Substitutions in a minibinder against D,D-heptose 1,7-bisphosphate phosphatase

The target was bacterial D,D-heptose 1,7-bisphosphate phosphatase.

Target sequence: MRPAVFLDRDGTLIELVHHLTDPADVALIPGAAGAVRRLRAAGFPVAVVTNQSVIGRGRLDAAGLARVHDEMNRQLAAEGAAIDALYFCPRVPTQKDPTVIEDPMRKPGPGMLLQAARELGLDLARSFMVGDTVSDMLAGRNAGTRTILVRTGYGAGFGHDRDCFDHDAADLAEAARTILNGREPCAS

Starting binder sequence: MRLEVIVEEVDLSDVESPAEIERRLERRAEELRREVEEVLRDPEARRVMWGPLDSDDPSTLVVVIEYR

Modelled complex:
Amino acid sequence: MRPAVFLDRDGTLIELVHHLTDPADVALIPGAAGAVRRLRAAGFPVAVVTNQSVIGRGRLDAAGLARVHDEMNRQLAAEGAAIDALYFCPRVPTQKDPTVIEDPMRKPGPGMLLQAARELGLDLARSFMVGDTVSDMLAGRNAGTRTILVRTGYGAGFGHDRDCFDHDAADLAEAARTILNGREPCAS
Amino acid sequence: MRLEVIVEEVDLSDVESPAEIERRLERRAEELRREVEEVLRDPEARRVMWGPLDSDDPSTLVVVIEYR
Repeated sequence: MRPAVFLDRDGTLIELVHHLTDPADVALIPGAAGAVRRLRAAGFPVAVVTNQSVIGRGRLDAAGLARVHDEMNRQLAAEGAAIDALYFCPRVPTQKDPTVIEDPMRKPGPGMLLQAARELGLDLARSFMVGDTVSDMLAGRNAGTRTILVRTGYGAGFGHDRDCFDHDAADLAEAARTILNGREPCAS
Repeated sequence: MRLEVIVEEVDLSDVESPAEIERRLERRAEELRREVEEVLRDPEARRVMWGPLDSDDPSTLVVVIEYR
């Protein structure tokens, strides 16, 4: 089983757009495609895991989401990058407490990471979850991955005391450099 | 170990720019940090994080507190 890198989509891989429905609004975050390319070249499968309640709210259907992801993949390919898999959850949550897992497939539930591990043969304990929100950090923790907060998207306003996640990075490019250097955080 | 959560809805009803959304969320998150400082004096509290819950819910901030 291989270690992998799991990525949030919005605010980590692509620029954050509230309820993104139009492929024309897709823009890679600077350095993100290069980060994905380097991770895959080093032997890390790269999987996107994303909550997309815009679908459950009726503002986008599966074909529309596929067109958004086709454009994202086109932009990645233009920079020589590709992802190995993408998982999304269309559910609209009925409550907002992140310690209550209403649907295991919706972050902070670990279900998308667990599914990827089964399908791709991944070692979650050696894998990383990279994201910009509380539900990203908790999804990685709930799946047993290491966790990296990026300061793009909503991560710029993220506050913490003590070691709530394993690494802090300015963006996905820095997160990838941390992963590829193989350096561990201070002994836990 | 047990977790406790505080859920905060930020009023974004008249905000149109992503930059102003971000500034308002950062300001409220800093105010929440001050509100939880009393909790952090509890010797059972180990870790706390606070921030936006999820990318598809921009108006929700959470404080998550882990106790021993």

All structures and binding outcomes described here were predicted by computation, and none was measured.

The first mutant, W50N+G51V, altered the binder's second strand. W50 made a backbone hydrogen bond with target G159 and lay against G159 and H160, while G51 grazed target V134. Predicted affinity fell sharply, and no reliable bound structure emerged. Losing the broad indole ring or crowding the glycine's position could each have disturbed the strand's fit.

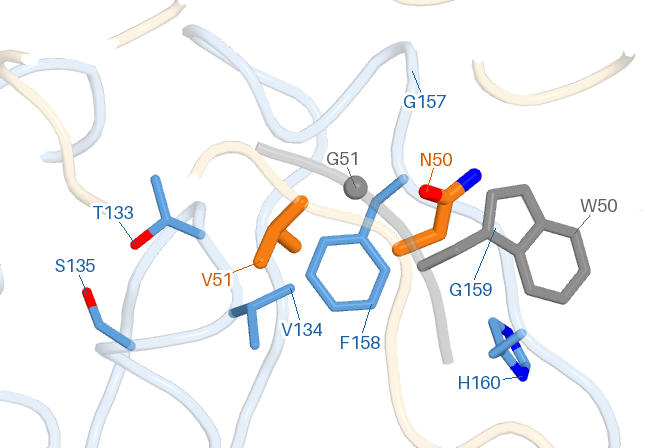
W50N+G51V overlaid on the starting pose near target V134, G159 and H160, with old side chains gray, new ones orange and target residues blue. Here and below, any dashes link polar atoms that lie close in one sampled model; the text counts only contacts that most of the models share.

V48W+M49Y changed the same strand, where V48 paired its backbone with target D161 and M49 nestled among target V134, L138, F158 and C164. This mutant scored below the starting design. W48 still reached D161, but Y49 traded V134 and F158 for target M137, and binder W50 lost its backbone bond. The added aromatic bulk may have shifted the strand.

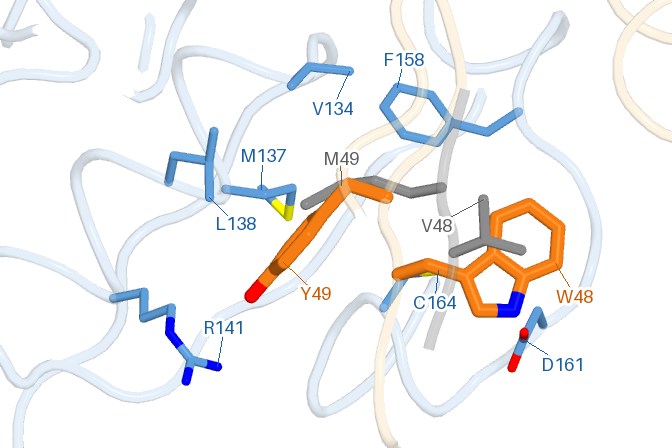
V48W+M49Y beside target V134, M137, L138, F158 and D161.

E26S+V48S replaced E26, a first-helix residue that only brushed target A156 and G157, along with V48, the backbone partner of target D161. The pair was predicted to be harmless but offered no gain and was not kept. S48 preserved the backbone bond, suggesting that this pairing did not need the valine side chain.

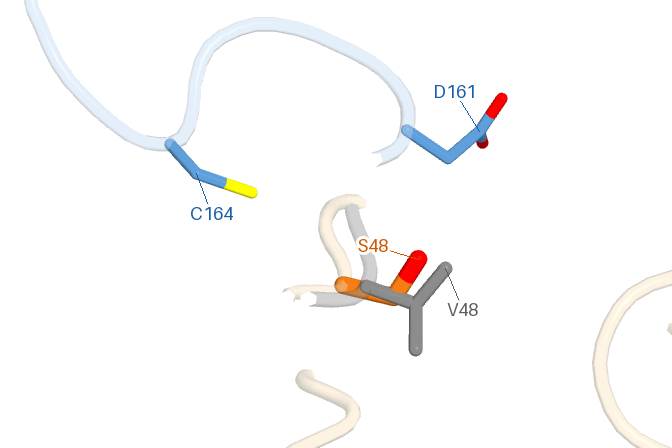
V48S with target D161 and C164.

D54L+D57S removed two acids from the binder loop following the second strand. D54 had hydrogen bonded to target N51 and S135, and D57 had formed a salt bridge with target K96. The change was computed to be strongly unfavorable, and the binder could not be placed with confidence. Negative charge probably suited a site lined by target K96 and R106, although neither substitution could be blamed alone.

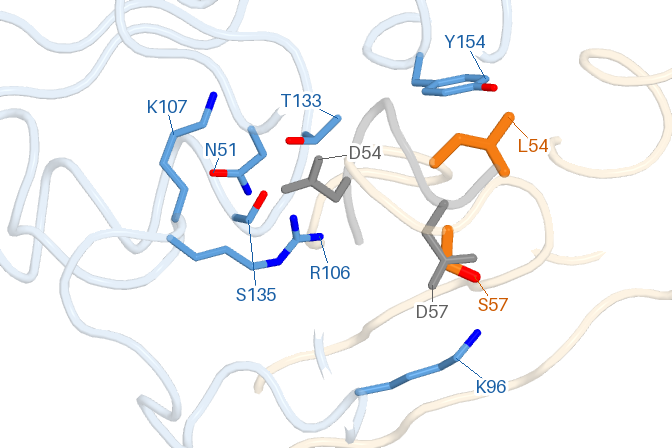
D54L+D57S overlaid on the starting pose near target N51, K96, R106 and S135.

P18Q+E22H lay in the binder's first helix, where P18 had no consistent contact and E22 skimmed target G153 and A156. Predicted affinity rose, making this the best design so far. Q18 met target L16 and hydrogen bonded to target Y154 and the backbone of target H18, while H22 settled against target L16, G153 and Y154. An amide able to make hydrogen bonds and a ring able to pack plausibly anchored the helix together.

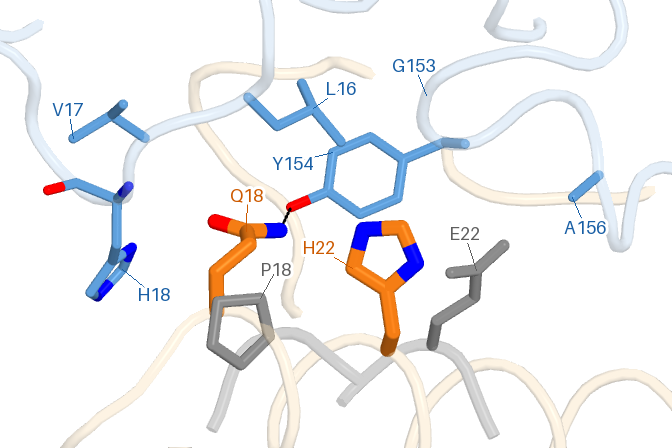
P18Q+E22H facing target L16, H18, G153 and Y154.

On that background, E9M+I21F replaced the first-strand E9, which formed a salt bridge with target K96, and the helical I21, which touched target H18 and Y154. The mutant was expected to be a weaker binder. M9 touched K96 without pairing with its charge, F21 scarcely reached Y154, and binder Q18 lost its new contacts. Either the missing charge or a ring too large for the helix contact might have been responsible.

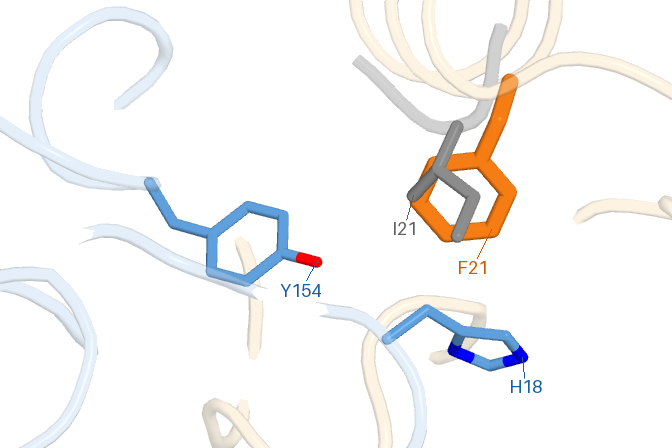
I21F next to target H18 and Y154.

D54H changed only the loop aspartate, which now bonded to target N51 and S135 and paired with the charge of target R106. It scored level with the best design so far and was set aside. H54 rested against target P93 and R106 and hydrogen bonded to the latter. These contacts may have offset the lost ones, so an acid here appeared dispensable.

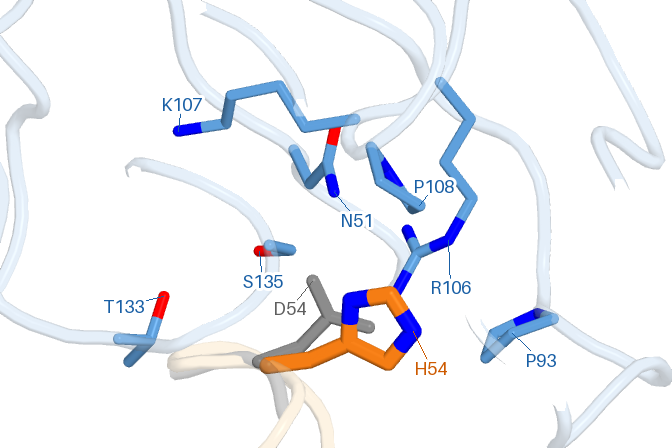
D54H among target N51, P93, R106 and S135.

D54E+V62M lengthened both that aspartate and V62, a third-strand residue seated against target P98 and V134. Predicted affinity fell steeply. E54 kept the salt bridge to target R106 but lost the bonds to N51 and S135, while M62 retained the valine's partners. Since histidine had given up the same bonds without penalty, crowding at position 62 was a plausible cause, though a poorly fitting glutamate remained possible.

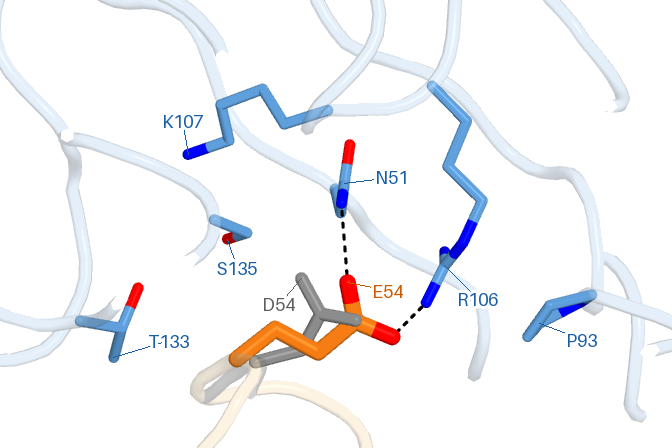
D54E near target N51, R106 and S135.

M49F+L53Y placed rings at M49, in the hydrophobic patch around target L138, and at the loop residue L53, which touched target K96, P98 and V134. The pair was computed to be unfavorable. Y53 gained target P108 but left V134. F49 reached target M137 and R141 while losing V134 and F158, the same losses seen with tyrosine. Flexible methionine may have fitted this patch better, although neither ring was tried alone.

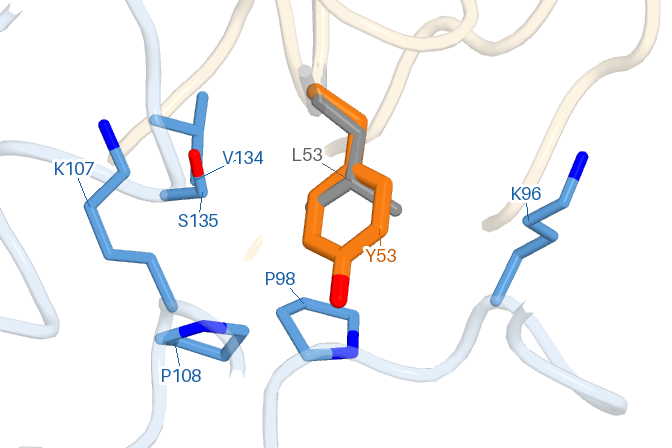
L53Y with target K96, P98, P108 and V134.

H22R exchanged the helix histidine that lay against target L16, G153 and Y154. Predicted affinity hardly moved, and histidine stayed. R22 hydrogen bonded to the backbone of target G153 and A156, apparently a fair exchange for the ring's packing.

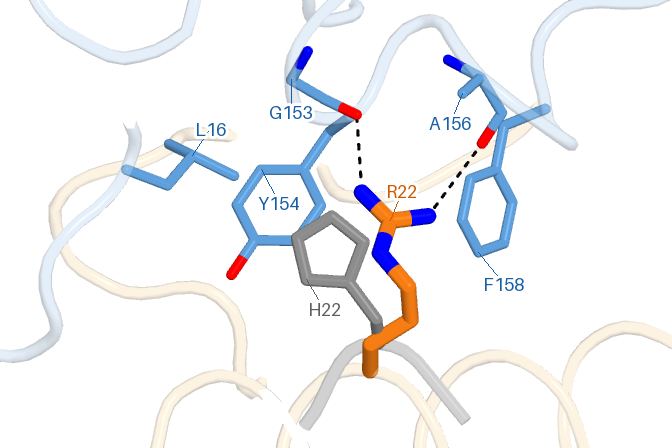
H22R beside target L16, G153, Y154 and A156.

V5Y+R47K involved the first-strand V5, which contacted target D97, P98 and T99, and the second-strand R47, which touched target D163 near the like-charged R141. The mutant scored below the best design so far. K47 bonded to the backbone of D163, but Y5 lost D97, and binder L3, V7 and L53 lost contacts with target T99 or K96. The large tyrosine may have loosened the fit against that target loop.

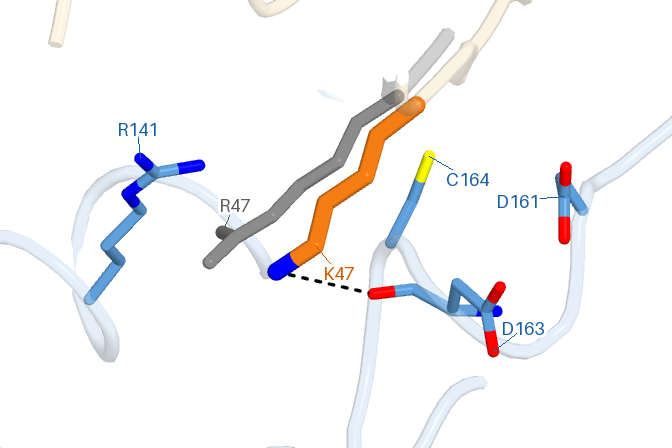
R47K near target R141, D163 and C164.

P52V replaced the second-strand proline, which shared a backbone hydrogen bond with target V134 and leaned on target Y154. It was predicted to be helpful and became part of the best design so far. V52 kept both contacts, while the backbones of binder L40 and A45 gained bonds to target R162. The local contacts did not explain the gain, but valine's preference for strands may have contributed.

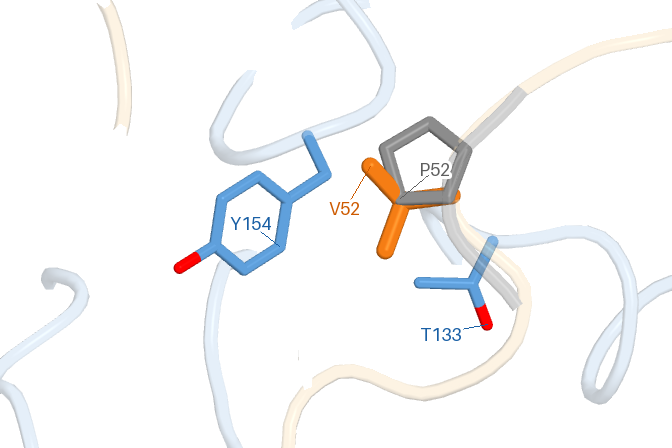
P52V with target T133 and Y154.

V62F enlarged the third-strand valine that sat against target P98 and V134. The result was expected to be a much weaker binder. F62 kept both partners and added target L138, but binder L53 lost contact with target K96. Together with the earlier mutant carrying methionine here, this suggested a space suited to a small side chain.

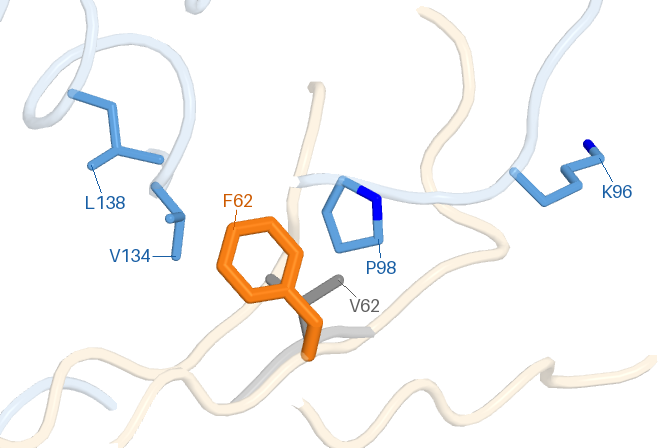
V62F among target K96, P98, V134 and L138.

A29S+L40R altered the first helix, where A29 had no lasting contact and L40 touched target D161 and bonded through its backbone to target R162. The pair was computed to be neutral and was not carried forward. S29 barely reached target G157. R40 formed a salt bridge with D161, perhaps balanced by the loss of the binder's backbone bonds to R162.

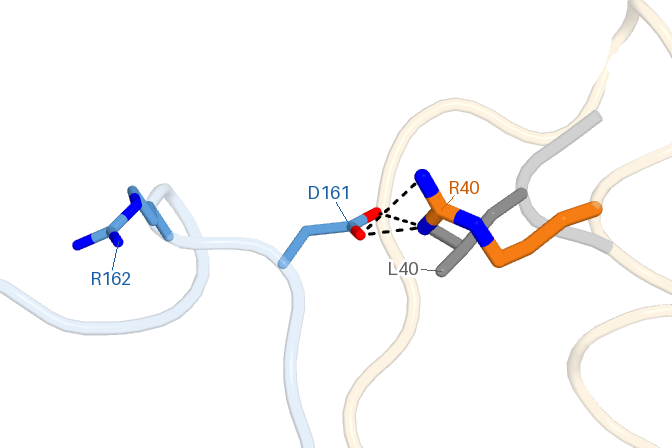
L40R beside target D161 and R162.

V52I added a carbon to the valine that paired with target V134 and touched target Y154. Predicted affinity was essentially unchanged, so valine remained. I52 also reached target F158, but binder W50 lost its backbone bond to target G159. Both beta-branched residues seemed to suit the strand.

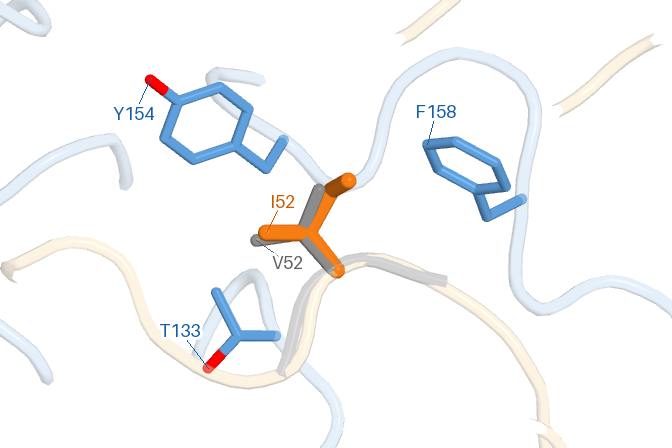
V52I near target T133, Y154 and F158.

The best design overall carried P18Q+E22H+P52V. It scored far above the starting design, and its interface was predicted with confidence.

Final binder sequence: MRLEVIVEEVDLSDVESQAEIHRRLERRAEELRREVEEVLRDPEARRVMWGVLDSDDPSTLVVVIEYR

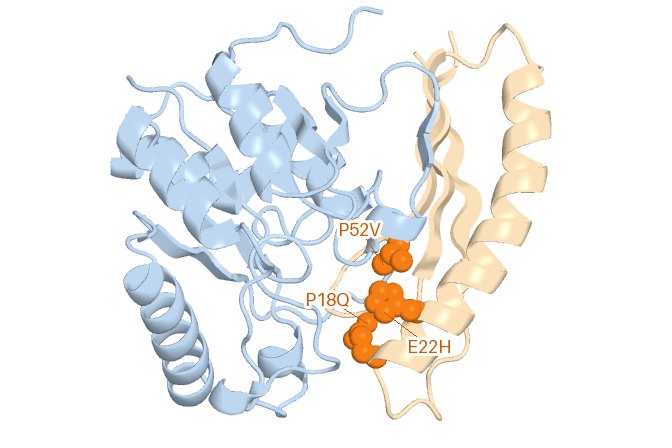
The final complex, with the target pale blue, the binder pale orange and the side chains from P18Q+E22H+P52V as orange spheres.

The predictions favored a binder whose second strand made backbone bonds from positions 48, 50 and 52 to target D161, G159 and V134, with methionine at 49, tryptophan and glycine retained at 50 and 51, and valine or isoleucine at 52. In the adjoining loop they favored leucine at 53 and acids facing target K96 and R106, though histidine could serve at 54. On the helix, glutamine at 18, isoleucine at 21 and histidine or arginine at 22 suited the surface around target Y154, while compact valines at 5 and 62 fitted against target P98.

The clearest single thing to avoid was bulk at binder position 62. Paired substitutions also argued against stripping the loop's charge, replacing binder W50 and G51 together, and adding aromatic rings at 5, 21, 48, 49 or 53.